# Binding a greasy strand with charged edges: a nanobody against a bacterial thioesterase

The target is an acyl-CoA thioesterase from bacteria, an enzyme that splits acyl-CoA into a fatty acid and coenzyme A. The binder is a nanobody, a single antibody domain that makes contact mainly through three loops, CDR1, CDR2 and CDR3.

The site poses a mixed chemical problem. Its centre is a strand running from Asp56 to Ala62, with small and greasy side chains and backbone groups that can hydrogen-bond. Val111 and Val113 add more greasy surface. Around these lie charges: Glu29 and Asp32 on a helix, Asp56 and Glu61 on the strand, and Arg109 nearby. A binder has to cover the greasy parts without stranding polar groups.

Every structure here is a computed model, and each verdict on binding is a prediction drawn from such models, not a laboratory measurement.

Target sequence: MSSKLIHPLRVRYAECDPQGVVFNSRYLEYFDVALTELWREALGSYEDVMEELEVDLLVAEAGVRYRSPLRFDEEFEIHAVVSRLGTTSTTIAIAIMRGDEQVAEGELRHVFVHRGTAAKTAIPERVRTALSAYGEESPQPIR

Starting nanobody: DVQLVESGGGLVQPGGSLRLSCAASESIPDWIAMAWYRQGPGEQRELVAVIQIGGRTYYADSVKGRFTISRDNAKNMVYLLMSNLRPEDTAVYYCNRLFEEPWGQGTQVTVSS

Predicted complex (target, then binder):
Amino acid sequence: MSSKLIHPLRVRYAECDPQGVVFNSRYLEYFDVALTELWREALGSYEDVMEELEVDLLVAEAGVRYRSPLRFDEEFEIHAVVSRLGTTSTTIAIAIMRGDEQVAEGELRHVFVHRGTAAKTAIPERVRTALSAYGEESPQPIR
Amino acid sequence: DVQLVESGGGLVQPGGSLRLSCAASESIPDWIAMAWYRQGPGEQRELVAVIQIGGRTYYADSVKGRFTISRDNAKNMVYLLMSNLRPEDTAVYYCNRLFEEPWGQGTQVTVSS
């Protein structure tokens, strides 16, 4: 059984150009919300878990495709799943939904590093287990 | 194949500054994270700084507050501004996409009195 993050938001004026259309650059902020809220559901406080496990996440690669604009005061939902769990990396697939319409989509690929040294490190087992519940695919084999 | 060429290294006194440059043979998409690494004598290569999508930066603790990574996508360039250099910063410095291969020749930085 797989979970999916569903997180509701409303477009705020500060996110929009003078015509009331959300700036494309703001979608990265929505993707950051997706990450932190998915972690909160799966593991608890993002920052607390990262500190406890002495890891950080680096965004190695991201992708965004815009299909329709969001406008001031519209309600929308961020939908997110874990589309891939590797040995040291994860991919989160994100859809921005206005009702039944997918208005944008994206992916974030993160790499785990040891906090402080920045050495690439395996996904901690506690994190792997929790994120696998949000997966579309089976977890990657351990080396 | 994108080629990456590092330059700007040299001999500098402790407390000095250098700016390293990384020239890419073609445009690197801004959604691909770029990084600087270094390898000191007899040491393993270590990550020093990362610039991610949206300009968000990350630094290893050993250089935090002293080094600044930046990129200029219009010029296909990545930079590392190094300040307050110490002898332990002596290394060959490499740029690359985050955690990718292959490696270029790098540029030597030597911090010595």
């Amino acid at each position: 059984m797989s979970s999916k993050l569903i997180h509701p938001l409303r477009v705020r004026y500060a996110e929009c150009d003078p015509q009331g259309v959300v700036f494309n650059s703001r979608y990265l902020e929505y993707f950051d919300v997706a990450l932190t809220e998915l972690w909160r559901e799966a593991l608890g406080s993002y920052e607390d878990v990262m500190e406890e496990l002495e890891v950080d996440l680096l965004v190695a690669e991201a992708g965004v495709r815009y299909r329709s604009p969001l406008r001031f005061d519209e309600e929308f939902e961020i939908h997110a799943v874990v589309s891939r769990l590797g040995t040291t990396s994860t991919t989160i697939a994100i859809a921005i939904m206005r009702g039944d319409e997918q208005v944008a989509e994206g992916e974030l690929r993160h790499v785990f590093v040891h906090r402080g040294t920045a050495a690439k490190t395996a996904i901690p087992e506690r994190v792997r287990t929790a994120l696998s519940a949000y997966g579309e695919e089976s977890p990657q084999p351990i080396r | 194949d994108v080629q990456l060429v590092e330059s700007g290294g040299g001999l500098v006194q402790p407390g000095g500054s250098l700016r390293l440059s990384c020239a890419a043979s073609e445009s690197i998409p801004d959604w691909i994270a770029m990084a600087w690494y270094r390898q000191g004598p007899g040491e393993q290569r270590e990550l020093v700084a990362v610039i991610q999508i949206g300009g968000r930066t990350y630094y290893a603790d050993s250089v935090k507050g002293r080094f600044t990574i930046s990129r200029d996508n219009a010029k296909n360039m990545v930079y590392l501004l190094m300040s307050n250099l110490r002898p332990e910063d002596t290394a060959v410095y490499y740029c690359n996409r985050l955690f990718e291969e292959p490696w270029g020749q790098g540029t030597q930085v030597t911090v010595s009195s």

Numbering runs sequentially along each chain, so it may differ from standard antibody schemes.

In the starting design, the backbones of the binder's Trp31 and Ala33 in CDR1 hydrogen-bond with the backbones of target Ala62 and Ala60. In CDR2, Arg56 forms a salt bridge with target Asp32, and Tyr58 reaches Asp56. In CDR3, Leu98 and Phe99 cover greasy surface, while Glu100 pairs with target Arg109. This is the first current lead.

## I53L/G54N/Y58H

This design changes three CDR2 positions, and the modelled interaction gets much weaker. The lead does not change. Ile53 packed against target Leu28 and Ala62; Leu53 rests on Val59 instead. Asn54, like Gly54, makes little contact. His58 keeps the hydrogen bond to Asp56 but loses Tyr58's packing on Val113 and Ala118. A likely factor is that histidine's smaller, more polar ring covers less greasy surface, though the three substitutions can't be separated.

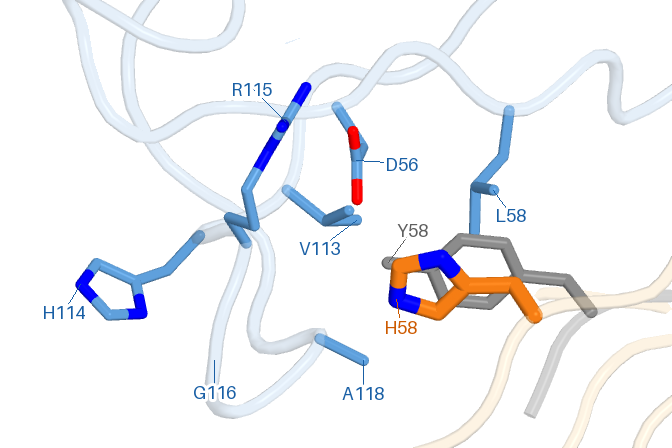
Y58H near target residues Asp56, Leu58, Val113 and Ala118, with the old side chain in gray, the new one in orange and the target in blue. Here and below, any dashes link polar atoms that lie close in one sampled model; some don't hold up in repeat predictions, and the text doesn't count them.

## I32T/G54R/F99R

With one substitution in each CDR, this design is also predicted to bind far more weakly, and it is set aside. Thr32 loses Ile32's packing on target Glu61. Arg54 looks useful by itself, packing on Leu28 and forming a salt bridge with Asp32. Arg99 pairs with Glu61, but it gives up Phe99's packing on Val111, Val113 and Lys120 and sits close to Arg109, which has the same charge. Putting a charge where an aromatic ring covered valines probably costs more than the new salt bridges return.

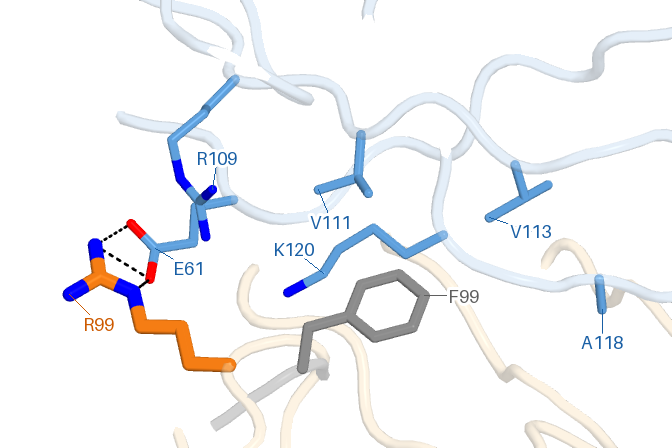
F99R beside target residues Glu61, Arg109, Val111, Val113 and Lys120.

## I32V/A33V/Y58L

Two CDR1 substitutions and one in CDR2 leave the modelled interaction much weaker, so the lead stands. The model doesn't settle on a reliable placement, and there are no new contacts to interpret. What was at stake is clearer: Ala33 sits against target Ala60, and Tyr58 both packs on its neighbours and hydrogen-bonds to Asp56. Leucine can't make that side-chain hydrogen bond, which may contribute to the loss.

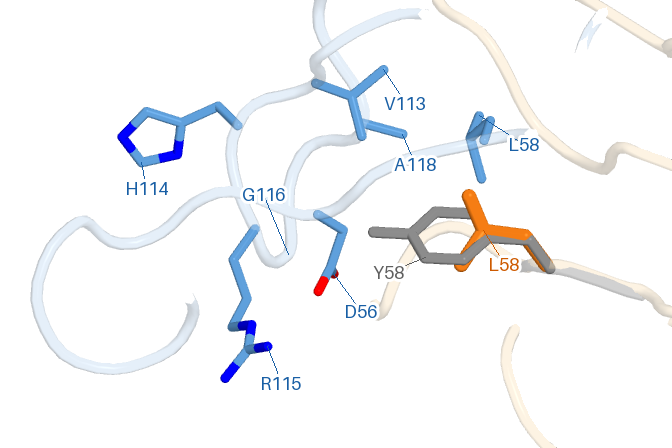
Y58L laid onto the earlier design's pose, near target residues Asp56, Leu58, Val113 and Ala118.

## I32T/A33V/F99Y

Here CDR1 changes twice and CDR3 once. The prediction is again much weaker binding, and nothing is carried forward. Phe99 and tyrosine differ by only a hydroxyl group, but that group is polar and would arrive among target Val111, Val113 and Lys120. Valine at 33 is also bulkier than the alanine it replaces. Either could matter; without a dependable pose, the contacts can't say which.

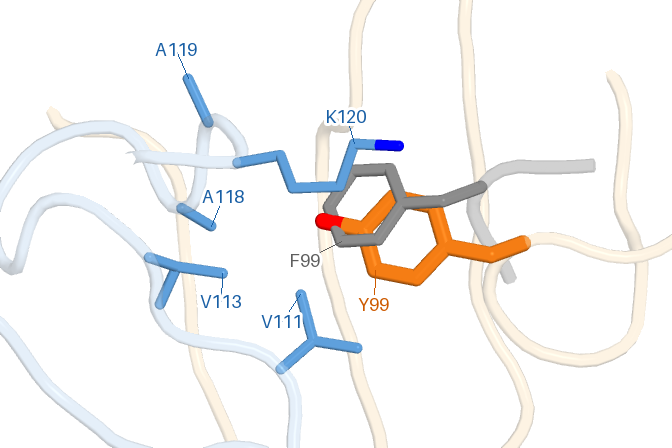
F99Y near target residues Val111, Val113, Ala118 and Lys120.

## I32T/I53M/G54F

This design alters CDR1 once and CDR2 twice, and the modelled interaction gets stronger. It becomes the current lead. Thr32 only grazes target Ala60 and Glu61, so Ile32's packing is lost. Met53 now reaches Val59 and Leu108, while Phe54 covers Leu28, Glu29 and Asp32, where Gly54 had almost nothing to offer. Trp31 also gains packing on Leu28 and a side-chain hydrogen bond to the backbone of Ala62. The added greasy surface in CDR2 is a reasonable explanation, but the substitutions came together and share the credit.

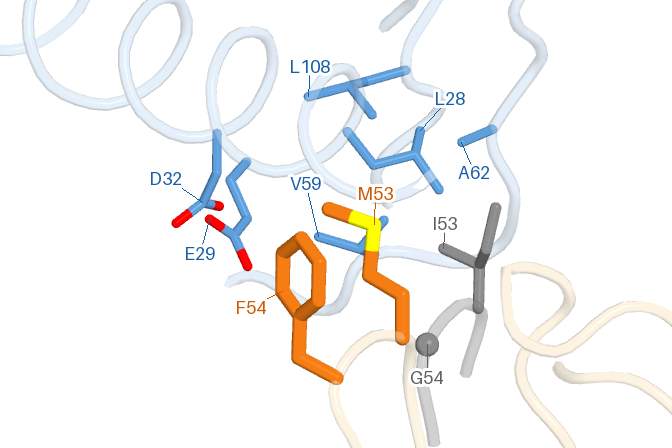
I53M and G54F over target residues Leu28, Glu29, Asp32, Val59 and Leu108.

## Y58H/L98V/F99I

One CDR2 and two CDR3 substitutions make the predicted binding much weaker, and the lead is kept. His58 loses the hydrogen bond to target Asp56 this time, along with packing on Val113 and Ala118. Val98 keeps Ala60 but lets go of Leu58. Ile99 shifts from the valines to Ala60 and Arg109. Further away, Trp31's backbone hydrogen bond with Ala62 and Glu100's salt bridge with Arg109 disappear. So many contacts change at once that no single substitution can be blamed.

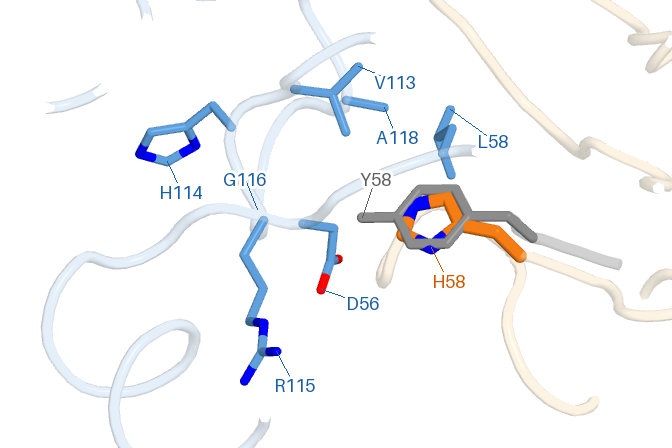
Y58H near target residues Asp56, Leu58, Val113 and Ala118, in the design that also changes positions 98 and 99.

## W31T

Replacing the CDR1 tryptophan with threonine makes the modelled interaction stronger, and because it is a single substitution, the effect belongs to it. Thr31 enters the current lead. The large ring had packed on target Leu28 and Ala62. Threonine gives up Leu28 but keeps its packing on Ala62, the backbone hydrogen bond with that residue and a side-chain hydrogen bond to its backbone. A small polar side chain may simply suit this spot better than a bulky ring, although the contacts alone would not have predicted a gain.

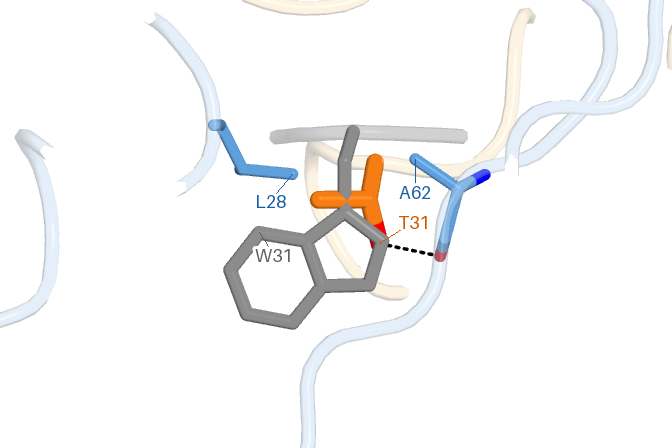
W31T at target residues Leu28 and Ala62.

## T32K/Y58F/F99V

This design touches all three CDRs and is predicted to bind more weakly, so the lead remains. Lys32 still only grazes target Ala60 and Glu61, with no salt bridge. Phe58 keeps all of Tyr58's packing and loses just the hydrogen bond to Asp56. Val99 no longer covers Val111, Val113 and Lys120, and touches Arg109 instead. Valine is much smaller than phenylalanine, so lost coverage probably contributes, as may the missing hydrogen bond.

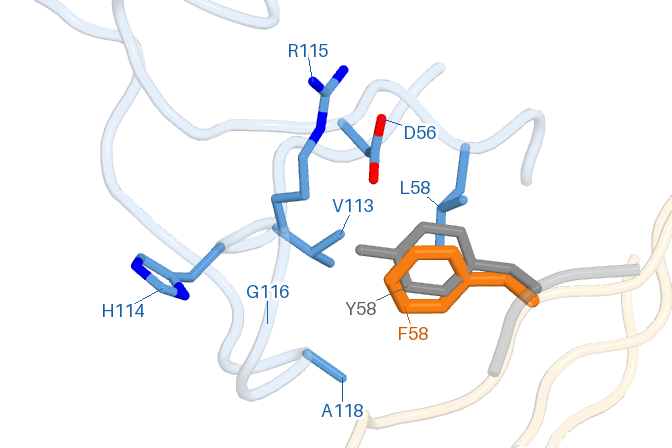
Y58F near target residues Asp56, Leu58, Val113 and Ala118.

## F54L/L98V/E100A

One CDR2 and two CDR3 substitutions strengthen the modelled interaction, and all three are carried forward. Leu54 keeps target Leu28 but drops Glu29. Val98 trades Leu58 for Val111 while holding Ala60. Ala100 gives up the salt bridge with Arg109 and makes no steady contact. Elsewhere, Val50 begins to pack on Leu58 and Met53 on Leu28, while Gln52 loses Leu58 and Tyr58 loses Ala118. Glu100 had also sat near Glu61 in an earlier lead, so removing its charge may help, but the substitutions are not tested apart.

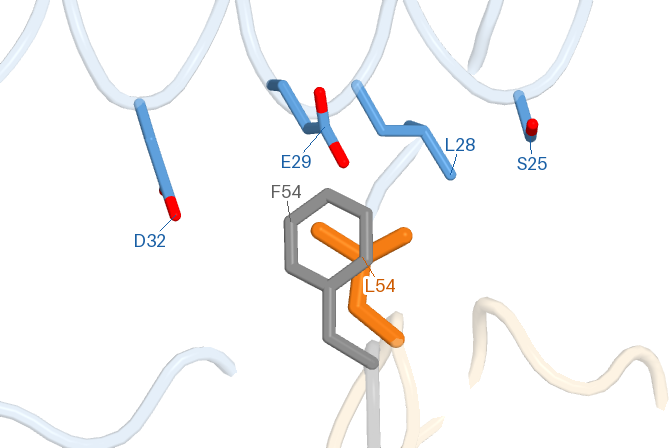
F54L near target residues Leu28, Glu29 and Asp32.

## T31W

This single substitution puts tryptophan back in CDR1, and the modelled interaction gets weaker. Thr31 stays in the lead. The listed contacts hardly explain it: Trp31 makes the same packing and hydrogen bonds to target Leu28 and Ala62 as Thr31 does, and Gln52 and Leu54 even gain packing on Leu58 and Glu29. The result does agree with W31T, now in a different background, and bulk at this position is the plausible common cause.

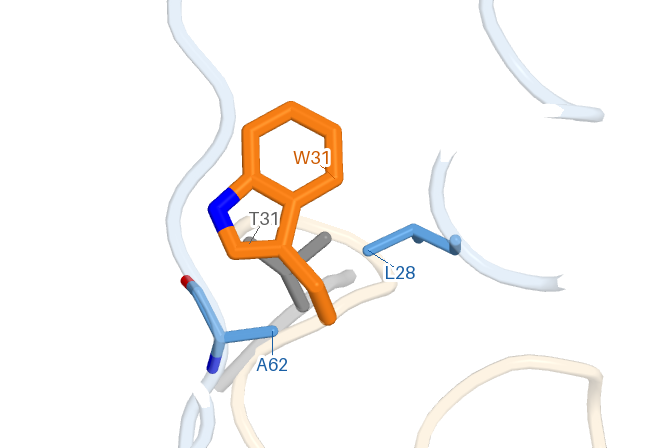
T31W at target residues Leu28 and Ala62.

## M53N

Swapping the CDR2 methionine for asparagine weakens the predicted binding, and Met53 is retained. Met53 packed on target Leu28, Val59 and Leu108; Asn53 touches only Ala62, and neighbouring Thr31 loses Leu28 as well. Since this is the only substitution, the inference is fairly direct: a short polar side chain is a poor replacement for a long greasy one here.

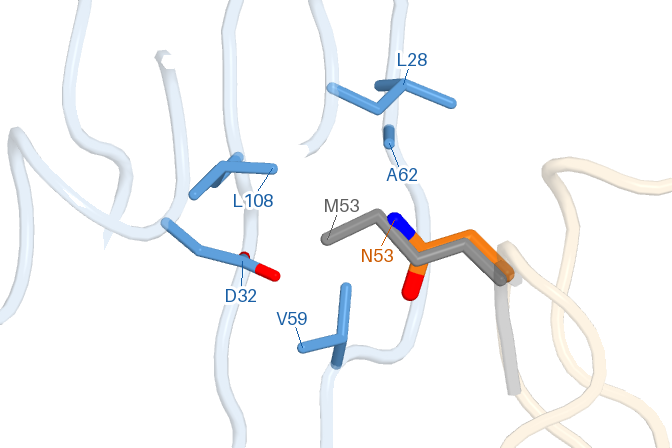
M53N among target residues Leu28, Val59, Ala62 and Leu108.

## T31M/Q52M/F99M

Three methionines, one in each CDR, leave the modelled interaction much weaker, and the lead is unchanged. The placement is too uncertain to read contacts from. In the lead, Thr31 and Gln52 both use their side chains to hydrogen-bond to the target's backbone, at Ala62 and Val59. Methionine cannot replace those bonds in the same way, which probably hurts, while F99M removes an aromatic ring.

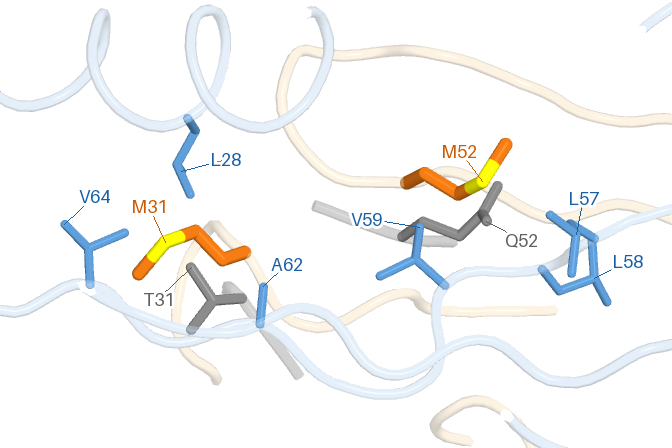
T31M and Q52M near target residues Leu58, Val59 and Ala62.

## T31L/A33K/M53Y

With two substitutions in CDR1 and one in CDR2, this design is predicted to bind far more weakly and is dropped. Again no trustworthy pose emerges. Ala33 lies against target Ala60, so a long, charged lysine is a likely source of trouble. Leu31 also lacks the polar group that Thr31 offers Ala62, but the individual effects remain unknown.

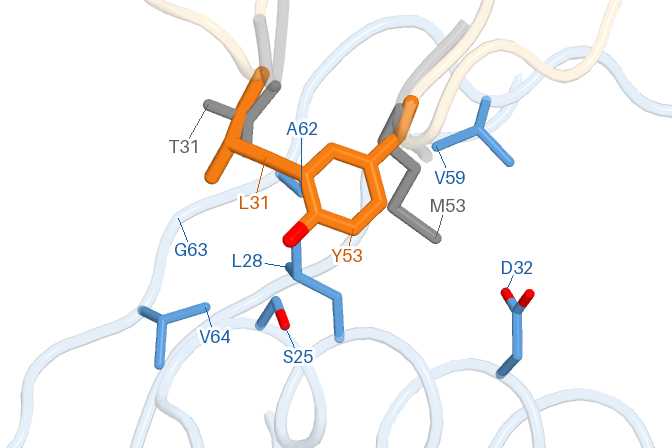
M53Y and T31L laid onto the earlier design's pose, near target residues Leu28, Val59 and Ala62.

## L54F/Y58Q/F99M

Two CDR2 substitutions and one in CDR3 bring another large drop in predicted binding, and the lead holds. The new contacts can't be read with confidence. Phe54 featured in an earlier lead, so it seems a less likely culprit than the other two. Both Y58Q and F99M remove aromatic rings that cover target Val113, and that shared loss is the simplest inference.

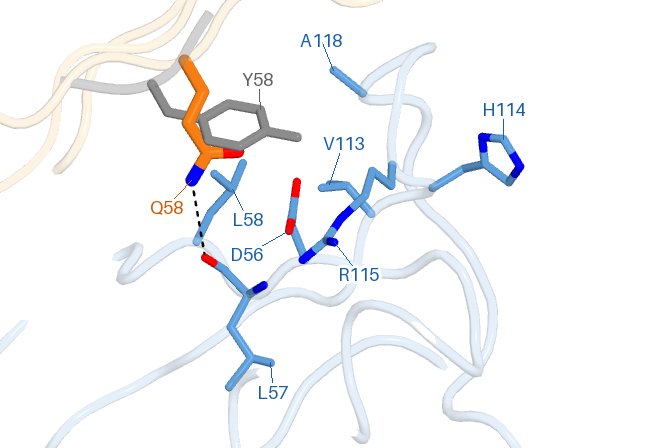
Y58Q near target residues Asp56, Leu58, Val113 and Ala118.

## L54Y

Tyrosine in place of the CDR2 leucine makes the modelled interaction weaker, so Leu54 stays. On paper the contacts improve: Tyr54 still packs on target Leu28, adds Glu29 and hydrogen-bonds to the backbone of Glu29. The contacts therefore don't account for the result. A larger, more polar side chain may carry costs that they don't show.

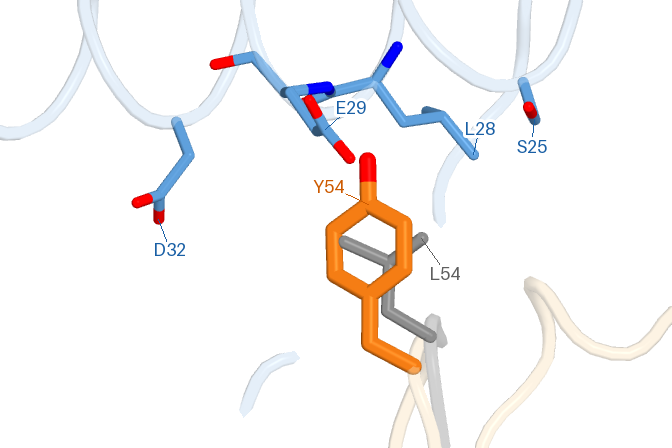
L54Y near target residues Leu28, Glu29 and Asp32.

## T32I

Returning isoleucine to this CDR1 position leaves the modelled interaction about as strong as before, and the lead keeps Thr32. Ile32 packs on target Glu61, whereas Thr32 only grazes Ala60 and Glu61. Greasy packing against a charged residue may be worth little, which would fit the absence of a clear change.

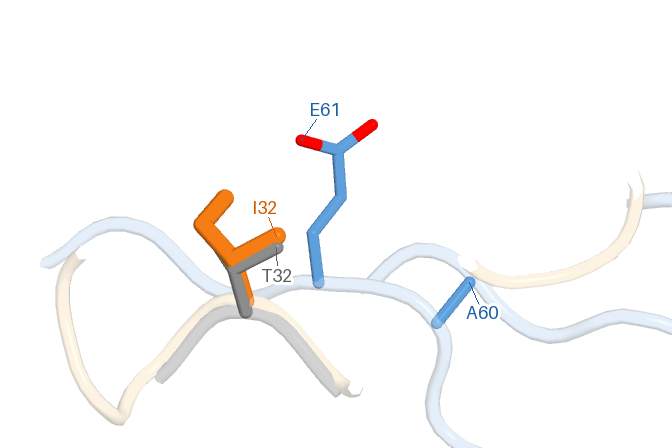
T32I beside target residues Ala60 and Glu61.

## The best design and what this target wants

The best design overall is the one made by F54L/L98V/E100A, which also carries Thr31, Thr32 and Met53 from earlier steps. Its modelled interaction is much stronger than that of the starting nanobody.

Final nanobody: DVQLVESGGGLVQPGGSLRLSCAASESIPDTTAMAWYRQGPGEQRELVAVIQMLGRTYYADSVKGRFTISRDNAKNMVYLLMSNLRPEDTAVYYCNRVFAEPWGQGTQVTVSS

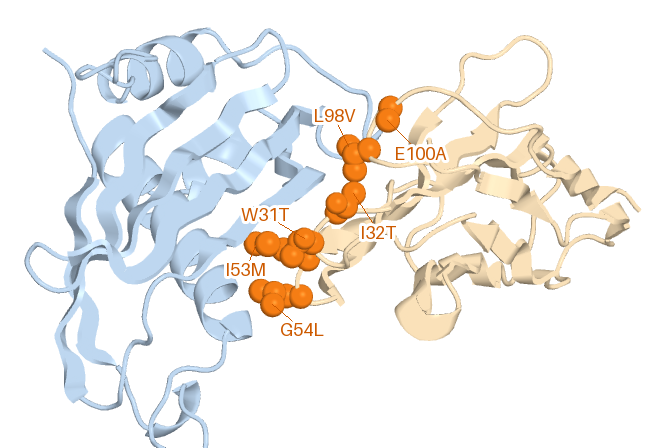
The whole final complex, with the target in pale blue, the binder in pale orange and the side chains that differ from the start as orange spheres.

The predictions favor a binder that lines up with the target's strand and covers its greasy neighbours. In CDR1, position 31 wants a small polar side chain: threonine beats tryptophan in both direct comparisons, while keeping its hydrogen bonds to Ala62. Position 32 is tolerant, with threonine and isoleucine nearly equal. Alanine at 33 looks worth keeping beside Ala60, since valine and lysine appear only in much weaker designs, though never alone.

In CDR2, position 53 wants a long, flexible, greasy side chain such as methionine, and asparagine is a clear step down. Position 54 favors leucine over Leu28, with tyrosine weaker when tested alone. Gln52 and Arg56 hold Val59 and Asp32 through polar contacts; Arg56 was never varied, and Gln52 only in company.

Tyr58 and Phe99 appear to carry much of the interface. Tyr58 joins a hydrogen bond to Asp56 with aromatic packing, and Phe99 covers Val111 and Val113. Every design that replaces either one is predicted to be weaker, but always alongside other changes, so this is a strong hint and not an isolated result. Valine at 98 and alanine at 100 belong to the best design, yet their separate contributions are unknown. The things to avoid are bulk at 31, short polar side chains at 53 and, more tentatively, charge or lost aromatic surface at 99.